# Designing a Nanobody Against a TIR Domain-Containing Protein

The target is a TIR domain-containing protein known from metagenomes, and the binder is a nanobody.

Target sequence: MNLSEGPIDIELLKRKMAGAHSLLIMLSNEYIEGMKDPEDEYHLGLNVQIQQAAKGEQDVYLLIRRPIEKDNFSLVMDMLAGSRLKTIVFFDPEDKEDTEMATRIIRFAMASWA

Starting nanobody sequence: EVQLQASGGGFVQPGGSLRLSCAASGATFSDGSMGWFRQAPGKEREFVSAIIEYPFDFHYYADSVKGRFTISRDNSKNTVYLQMNSLRAEDTATYYCAWSRAVLAFGEYAYWGQGTQVTVSS

Co-folded model of the target and the binder:
């Protein structure tokens, strides 16, 4: 399950994540910077996703929008220590081949929900 | 067409060192990631280490090998290396290298080499 838009219904997010066999997390520099800032409106949503993934109970797939700062990537990898991280895709939304690869990963991750 | 050849395995005593090599043909390393995996008899295949060049040069290690293993590459030879130091009996396994375009994967890679055996025993 991926929630990448605006302020998020935290209780809906928690419910959907608890029932999923796999977690799909989309990241960017902007989202990671927002995760660090308690005043950012997306702070809680991304932190909930990372905390759930770090429990190590579900397969985790990351889609990371390029460009990505090395320090931000390293931070997320540290926070996901102990997770069942399976795949990281670095993609440029303007690149058709990257977008096709990201779509395949999304389809693969969602197939495990049936 | 991508082909991968892993080599450099052997028998060593605990505390010893080995260097594995994975030579590639048909792949450009800047377009993907190279990973090392291992599988001991009766166990599931597990991730060991990975290296990517794009979007930035990044090396990643499983917790069980951090500080002991070092991944590196030589682009002029299209080869990735895994330097394994302070080897332990638990490192005994068949080691596989793998490659995927535009993906840092910890379990499923598109292309796999044949394995090379590492045996750590007194």
């Amino acid at each position: 399950m991926n929630l990448s838009e605006g302020p998020i219904d935290i209780e809906l997010l928690k419910r959907k994540m608890a029932g999923a066999h796999s977690l799909l997390i989309m990241l960017s520099n902007e989202y990671i910077e927002g995760m660090k800032d308690p005043e950012d409106e997306y702070h809680l949503g991304l932190n909930v996703q990372i905390q759930q993934a770090a429990k190590g109970e579900q397969d985790v797939y990351l889609l990371i929008r390029r460009p990505i700062e090395k320090d931000n990537f390293s931070l997320v990898m540290d926070m996901l220590a102990g997770s069942r991280l399976k795949t990281i895709v670095f993609f440029d939304p303007e690149d058709k081949e990257d977008t096709e690869m990201a779509t395949r990963i999304i389809r693969f991750a969602m197939a495990s929900w049936a | 067409e991508v082909q991968l050849q892993a080599s450099g395995g052997g028998f060593v005593q605990p505390g010893g060192s080995l260097r594995l090599s994975c030579a590639a043909s048909g792949a450009t390393f800047s377009d993907g990631s190279m990973g090392w995996f291992r599988q001991a008899p009766g166990k599931e295949r597990e991730f060991v280490s990975a290296i990517i060049e794009y979007p930035f040069d990044f090396h990643y290690y499983a917790d069980s090998v951090k500080g002991r293993f070092t991944i590196s590459r030589d682009n002029s030879k299209n080869t990735v290396y895994l330097q394994m130091n302070s080897l332990r009996a638990e490192d005994t396994a068949t080691y596989y290298c793998a490659w995927s375009r535009a993906v840092l994967a910890f379990g499923e890679y598109a292309y796999w080499g044949q394995g090379t055996q590492v045996t750590v025993s007194s």

The structures and outcomes below are all computed; no binding was measured in the laboratory, so every statement about affinity is a prediction.

## CDR3 Along the Target's Strands

The first variant carried F106G, in CDR3, the third of the nanobody's variable loops. On a quick pass, the substitution seemed to hurt binding, by a plain predicted margin, and the starting design remained the best design so far. Glycine has no side chain, so the change removed a whole aromatic ring. Neither the starting design nor the variant had a pose reliable enough to read, however, so the contacts cannot explain the drop.

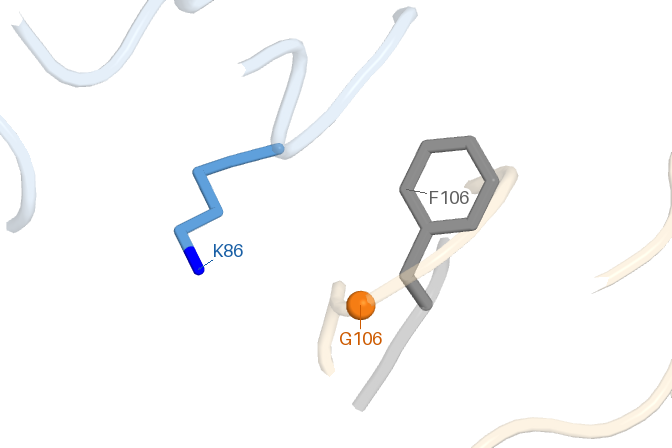
Close-up of F106G, with the old binder laid onto the new pose: old side chain gray, new one orange, and the target's K86 blue. Dashes in these pictures mark polar contacts in a single prediction; the text goes by what most predictions agree on, which may be fewer bonds.

The next variant carried A105I, one position earlier in CDR3. Put simply, the substitution was predicted to make this binder stick to the target more tightly, a plain gain, and it was carried forward. The starting design gave no dependable contacts for A105. In the variant, I105 rested against the target's F73, I88 and F90, and its backbone hydrogen-bonded with the backbone of I88. Alanine offers only a methyl group, so the likely benefit was the larger nonpolar surface that isoleucine brought to these nonpolar neighbors.

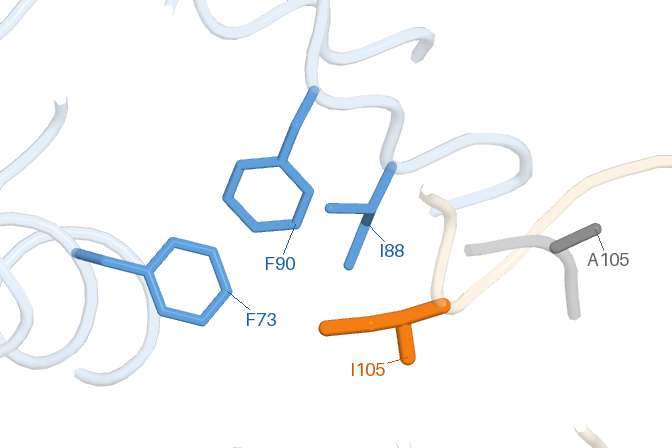
Close-up of A105I, with the old binder laid onto the new pose, showing the target's F73, I88 and F90.

Next came the double variant D57L/F106Y, with one substitution in CDR2, the second variable loop, and one in CDR3. It was predicted to be a plainly weaker binder than the best design so far, and it was set aside. Before the change, the backbone of D57 hydrogen-bonded to the target's K70. F106 lay against the target's L85, T87 and I88 and shared a backbone-to-backbone hydrogen bond with I88. The variant gave no reliable pose in which to find either set of contacts. Because the two substitutions came together, the loss cannot be assigned to one of them.

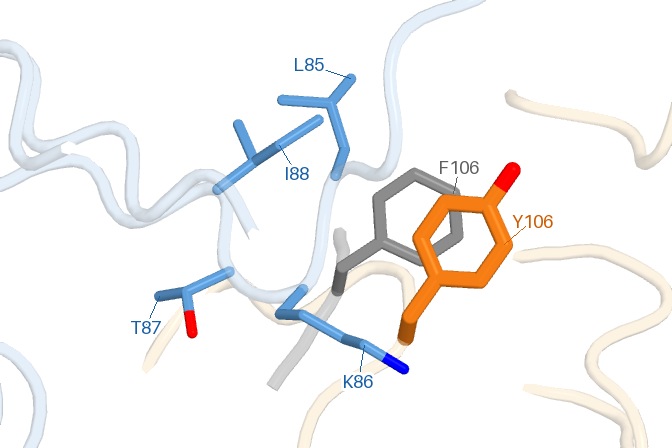
Close-up of F106Y from the double variant, laid onto the earlier design's pose, showing the target's L85, K86, T87 and I88.

L104Y changed the CDR3 residue just before I105. On a quick pass, this substitution seemed to hurt binding badly, a large predicted loss, and the best design stayed as it was. L104 had been in contact with the target's V89, one aliphatic side chain against another. With tyrosine there, the model no longer offered a trustworthy pose. A reasonable inference is that tyrosine's bulk and polar hydroxyl suited the neighborhood of V89 poorly.

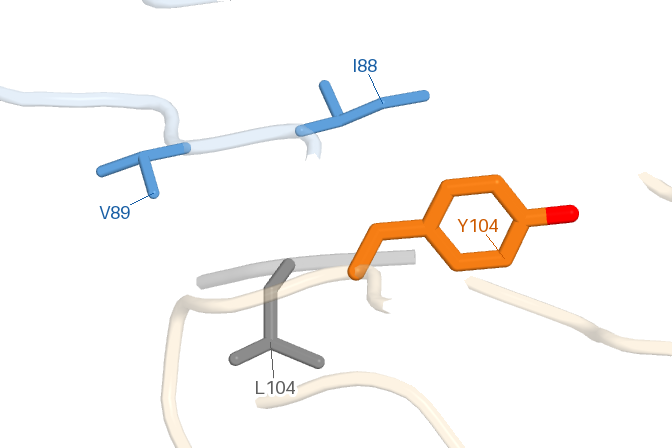
Close-up of L104Y, showing the target's I88 and V89.

## CDR2 at P55 and CDR3 at F106

P55Y moved attention to CDR2. Put simply, it was predicted to make this binder stick to the target much less tightly, and it was not kept. P55 had touched the target's R66, I68 and F90, and in the variant those contacts could no longer be read with any confidence. Tyrosine is aromatic and could in principle lie against such residues, but it lacks proline's rigid ring, which restrains the backbone. Losing that restraint may have cost the loop its shape.

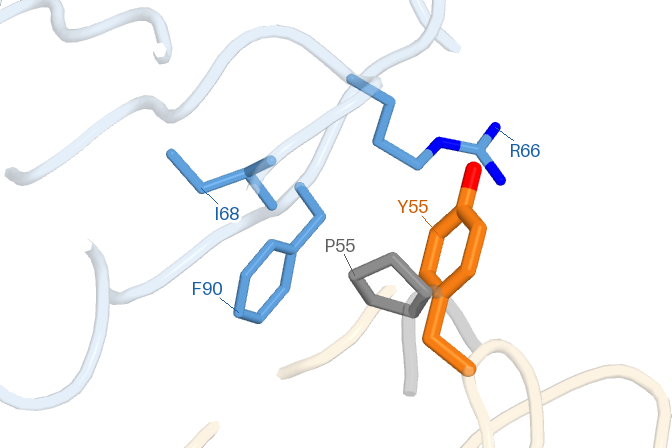
Close-up of P55Y, laid onto the earlier design's pose, showing the target's R66, I68 and F90.

F106W exchanged one aromatic residue of CDR3 for a larger one. The variant was predicted to be a plainly weaker binder than the best design so far, which was left unchanged. F106 had been lying against the target's L85, T87 and I88, with its backbone bonded to that of I88. None of this could be found reliably with tryptophan in place. Both residues are aromatic and largely nonpolar, so the added size is the likelier source of trouble.

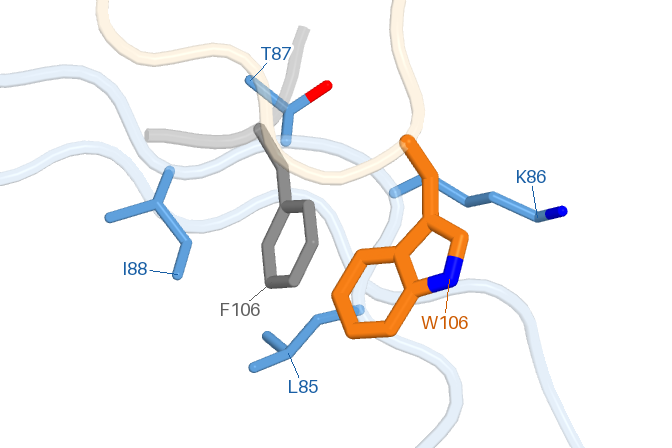
Close-up of F106W, laid onto the earlier design's pose, showing the target's L85, K86, T87 and I88.

F106Y was then made on its own. On a quick pass, it seemed to hurt binding, again by a plain predicted margin, and it was dropped. The same contacts with L85, T87 and I88 were at stake, and again the variant had no dependable pose. Tyrosine is phenylalanine plus a hydroxyl, so even this modest addition of size and polarity appeared unwelcome. The result also informs the earlier double variant: F106Y alone was enough for a predicted loss, while the effect of D57L remained unknown.

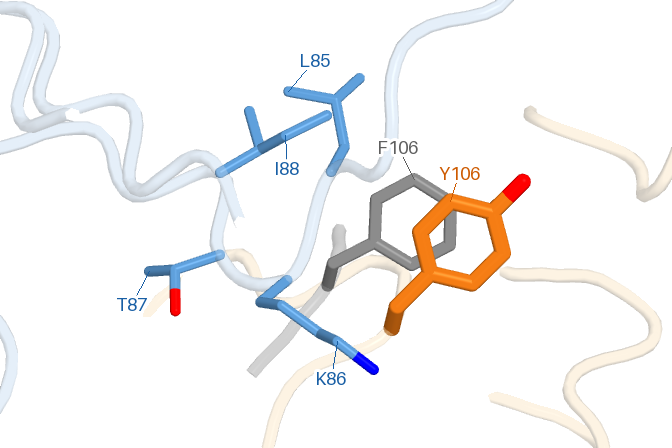
Close-up of F106Y made alone, laid onto the earlier design's pose, showing the target's L85, K86, T87 and I88.

P55L returned to the CDR2 proline. Put simply, it was predicted to make this binder stick to the target much less tightly, and the best design was retained. Leucine is nonpolar, as proline is, yet the contacts with the target's R66, I68 and F90 could not be recovered in a reliable pose. Nonpolar character alone was evidently not enough here. Like tyrosine, leucine lacks the rigid ring, so the backbone inference drawn from P55Y fits this variant too.

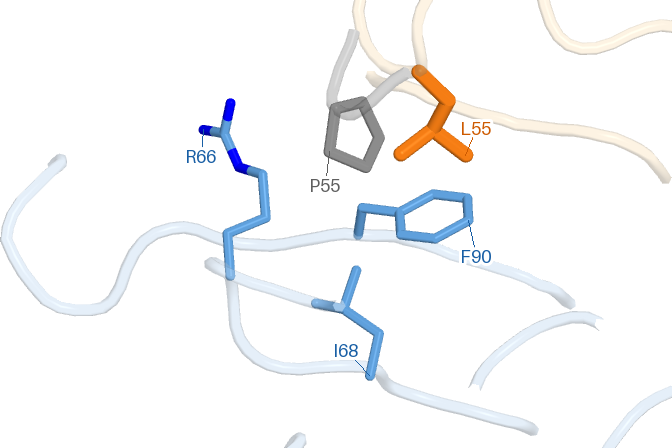
Close-up of P55L, laid onto the earlier design's pose, showing the target's R66, I68 and F90.

## From the Middle of the Loops to Their Edges

V103I altered a CDR3 residue beside the target's F90. The variant was predicted to be a plainly stronger binder than the best design so far, and it was carried forward. The direct contacts read the same before and after: the residue touched F90 and paired with it backbone to backbone. Elsewhere, the binder's F56 gained a contact with the target's E69, while R101 no longer lay against E97. Isoleucine is slightly larger than valine, so a little more nonpolar surface against F90 may account for the gain.

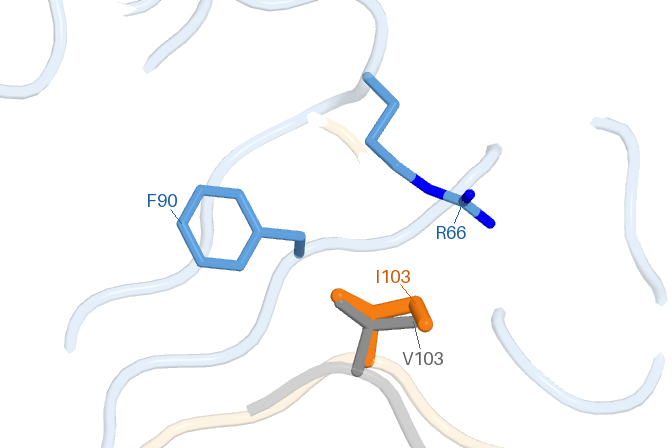
Close-up of V103I, showing the target's R66 and F90.

F56V shortened a CDR2 side chain. On a quick pass, the substitution seemed to hurt binding, a plain predicted loss, and it was not kept. F56 had reached the target's E69, K70, F73 and F90. V56 still met K70 and F73 but no longer touched E69 or F90. Valine is smaller and has no aromatic ring, so it probably covered too little of this patch.

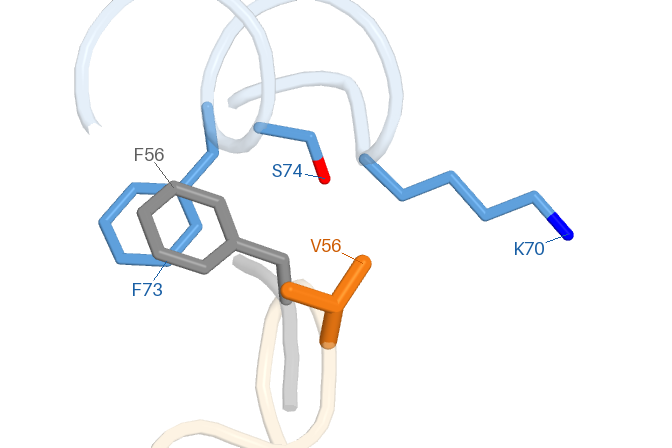
Close-up of F56V, with the old binder laid onto the new pose, showing the target's K70, F73 and S74.

G107R placed a long, positively charged side chain near the end of CDR3. Put simply, it was predicted to make this binder stick to the target much less tightly, and the best design stood. G107 had made only a marginal contact with the target's K86, and the variant yielded no trustworthy pose at all. Arginine and lysine are both positively charged, so repulsion is a plausible cause, as is the sheer size of the new side chain.

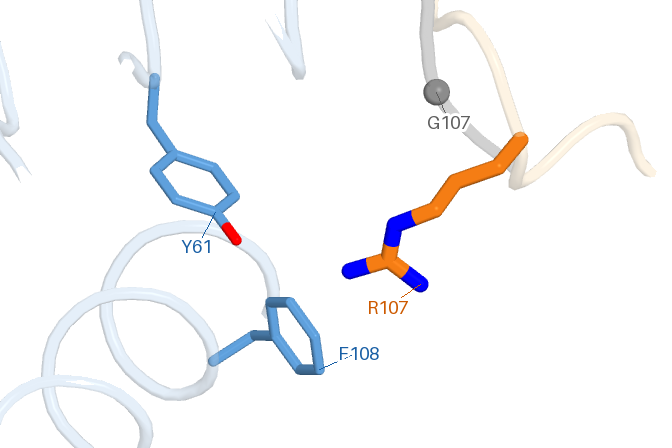
Close-up of G107R, laid onto the earlier design's pose, showing the target's Y61 and F108.

The double variant R101Q/E108N replaced two charged CDR3 residues with neutral, polar ones. It was predicted to be a plainly stronger binder than the best design so far, and both substitutions were carried forward. R101 had formed a salt bridge with the target's E97; Q101 gave that up and lay against the target's M101 instead. E108 had held no lasting contact, whereas N108 came lightly against the target's F108. The binder's F56 also gained a contact with I68, while F106 lost its backbone bond with I88. Neutral side chains may sit more comfortably beside nonpolar residues, but the two substitutions cannot be credited separately.

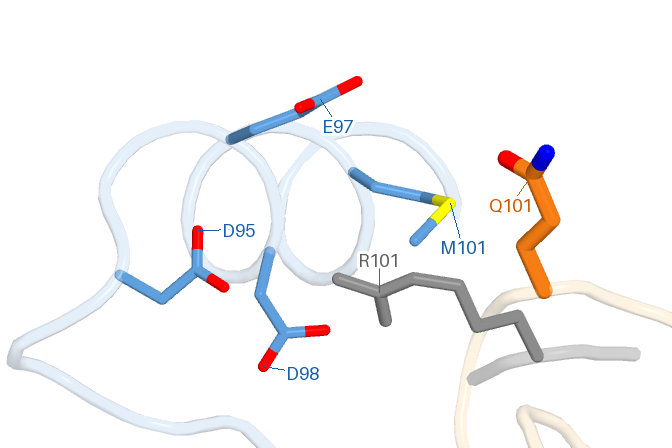
Close-up of R101Q, showing the target's D95, E97, D98 and M101.

## CDR3 and CDR2 Over Target Residues I88 to F90

L104Y was tried again, now on the improved background. On a quick pass, it seemed to hurt binding badly, with the same large predicted loss as before, and it was set aside. L104 was still in contact with the target's V89, and tyrosine again left no pose worth trusting. The three substitutions carried forward since the first attempt had not made the site more tolerant. The earlier inference about bulk and polarity therefore still applied.

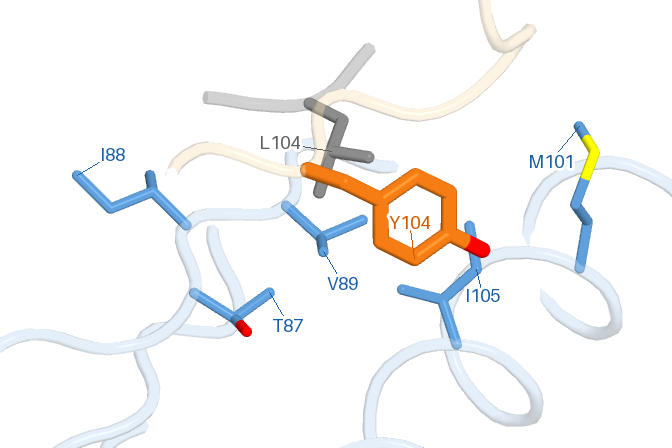
Close-up of L104Y on the later background, laid onto the earlier design's pose, showing the target's T87, I88, V89, M101 and I105.

L104R/I105L changed two neighboring CDR3 residues at once. Put simply, the pair was predicted to make this binder stick to the target much less tightly, and neither substitution was kept. L104 had touched V89, while the binder's I105 had touched I88 and bonded with its backbone. No reliable contacts remained at either position. Arginine puts a charge where an aliphatic side chain had been, whereas leucine stays nonpolar, but this variant cannot show how much each contributed.

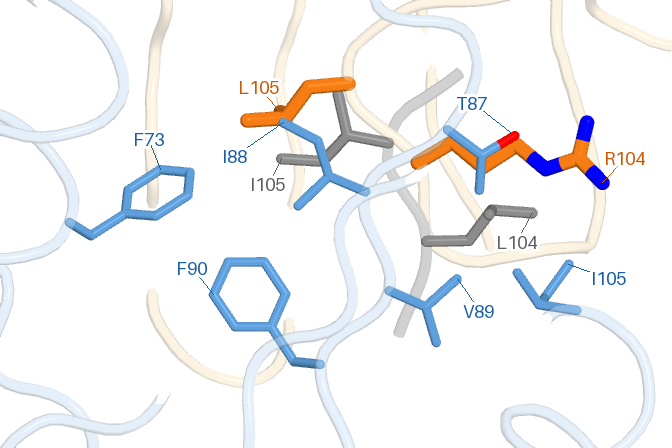
Close-up of L104R/I105L, showing the target's F73, T87, I88, V89, F90 and I105.

I52R introduced a charge in CDR2. The variant was predicted to be a far weaker binder than the best design so far, which did not change. I52 had rested against the target's F90, a contact between two nonpolar side chains. With arginine there, the pose could no longer be relied upon. Burying a positive charge against a nonpolar partner is usually costly, which may be the reason here.

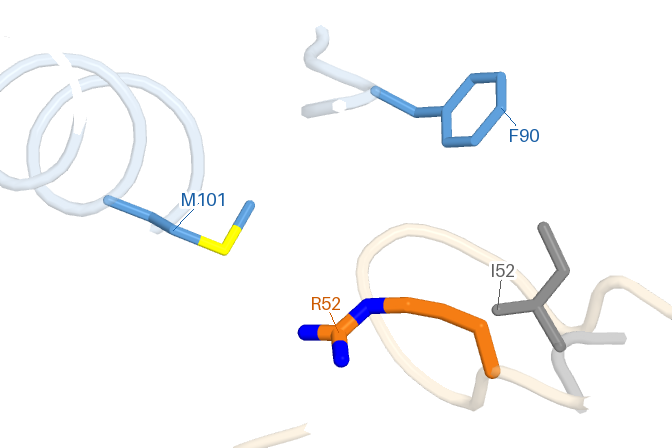
Close-up of I52R, showing the target's F90 and M101.

I105A undid the substitution that had been carried forward at this CDR3 position. On a quick pass, it seemed to hurt binding badly, a large predicted loss, and I105 was retained. Isoleucine had been touching the target's I88 and pairing with its backbone, and the alanine variant showed neither in a dependable pose. The likely cause was the loss of nonpolar surface, consistent with the gain seen when isoleucine first replaced alanine.

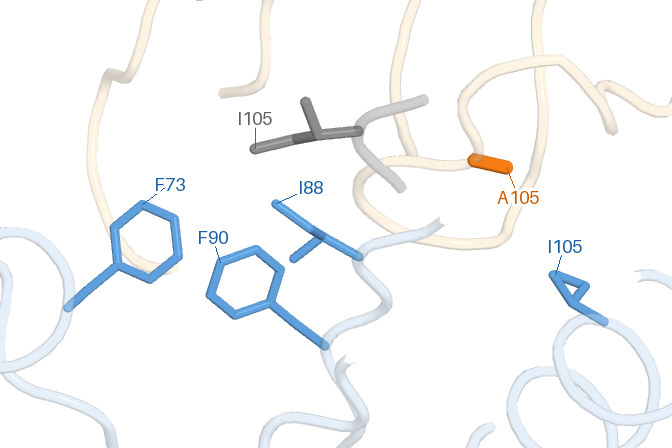
Close-up of I105A, laid onto the earlier design's pose, showing the target's F73, I88, F90 and I105.

I105V made a gentler cut at the same position. Put simply, it was predicted to make this binder stick to the target less tightly, a plain loss rather than a large one, and it was not adopted. V105 kept both the contact with I88 and the backbone pairing, so the listed contacts do not reveal the difference. Valine is slightly smaller than isoleucine, and a small loss of nonpolar surface would fit the outcome.

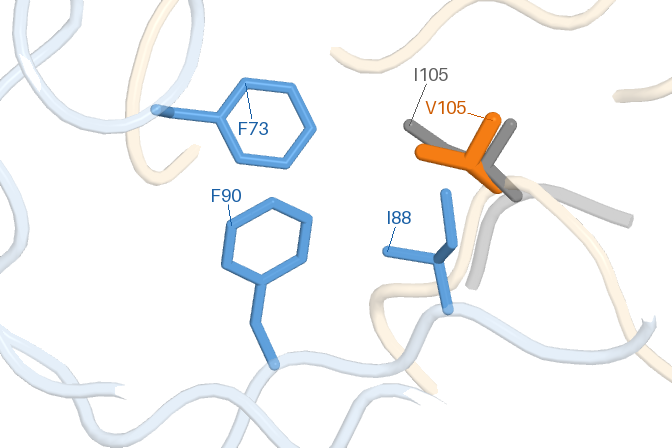
Close-up of I105V, showing the target's F73, I88 and F90.

## The End of CDR3 and the Base of CDR2

F106G, the substitution of the very first variant, was tried again on the much-changed background. The variant was predicted to be a plainly stronger binder than the best design so far, and it was carried forward. F106 had been touching the target's L85 and I88; G106 only grazed K86 and T87. In exchange, the backbone of G107 formed a hydrogen bond to T87, and N108 settled against the target's F108, although D57 lost its backbone bond to K70. Removing the bulky ring may have let the end of CDR3 come closer. The opposite result on the starting design shows how far a substitution can depend on its surroundings.

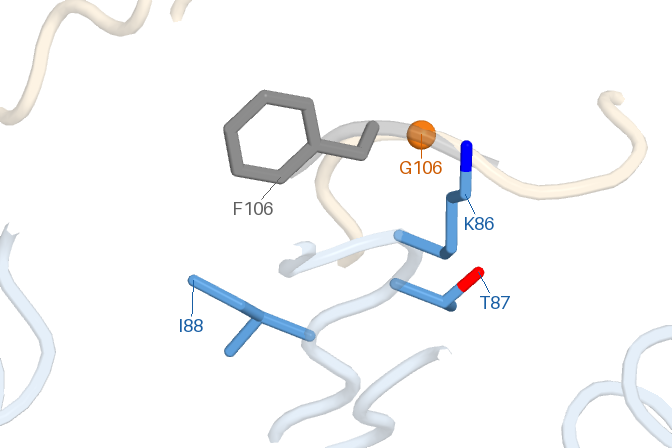
Close-up of F106G on the later background, showing the target's K86, T87 and I88.

I52R was also repeated on the new background. On a quick pass, it seemed to hurt binding badly, another large predicted loss, and the best design was kept. This time the pose could be read. R52 still touched F90 but sat close to the target's R66, where two positive charges would be expected to repel. CDR3 gained two backbone bonds, from A102 to F90 and from L104 to I88, and the binder's I103 touched the target's I105. Against these, P55 lost R66, and both Q101 and A102 lost the target's M101.

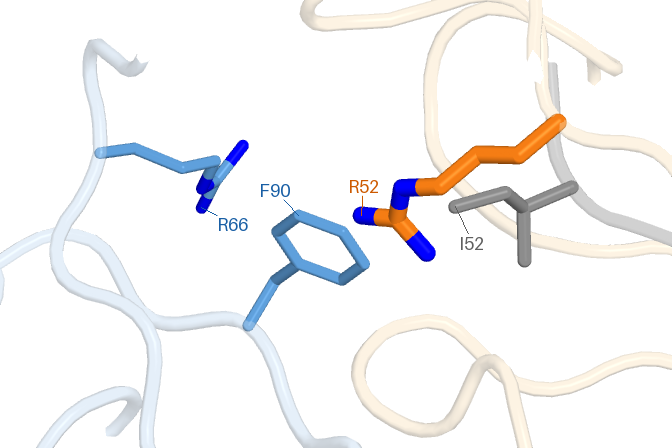
Close-up of I52R on the later background, showing the target's R66 and F90.

The best design overall was therefore the second F106G variant, which also carried A105I, V103I, R101Q and E108N. It was predicted to bind far better than the starting design, through an interface modeled with moderate confidence.

Final nanobody sequence: EVQLQASGGGFVQPGGSLRLSCAASGATFSDGSMGWFRQAPGKEREFVSAIIEYPFDFHYYADSVKGRFTISRDNSKNTVYLQMNSLRAEDTATYYCAWSQAILIGGNYAYWGQGTQVTVSS

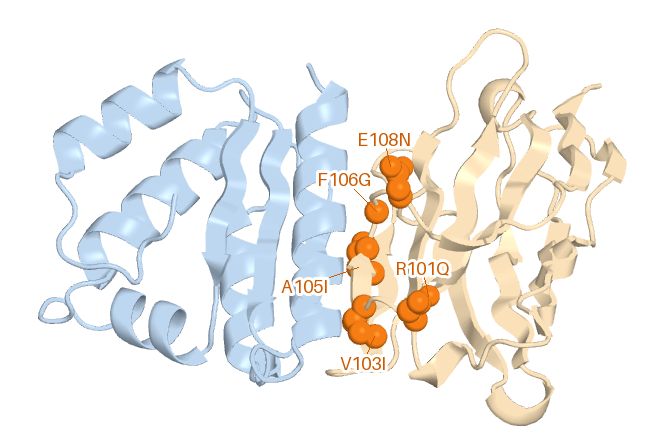
The whole final complex, with the target pale blue, the binder pale orange, and the side chains that differ from the start shown as orange spheres.

## What This Target Wants From a Binder

The predictions favor a nonpolar CDR3 core laid along the target's strand residues I88, V89 and F90. Position 105 wants isoleucine: valine was worse and alanine much worse, while leucine was tried only alongside L104R and remains unresolved. Position 103 favors isoleucine over valine beside F90. Position 104 wants leucine against V89; tyrosine failed twice in the predictions, and arginine did so only in company.

In CDR2, the predictions favor keeping P55, since neither an aromatic nor an aliphatic replacement preserved a reliable pose. They also favor a full aromatic ring at F56, near K70 and F73, and a nonpolar I52 against F90. A positive charge at position 52 is best avoided, with R66 close by. Y54, F58 and Y60 also touch the target, at R66, F73 and M77, but no variant tested them.

Toward the edges, small or neutral residues were favored. Arginine at position 107 should be avoided near K86. Glutamine at 101 and asparagine at 108 did well as a pair, though their separate shares are unknown, as is the effect of D57L. At position 106, tyrosine and tryptophan lost to phenylalanine, and glycine won only once the rest of CDR3 had changed. That position is worth testing again whenever its neighbors change.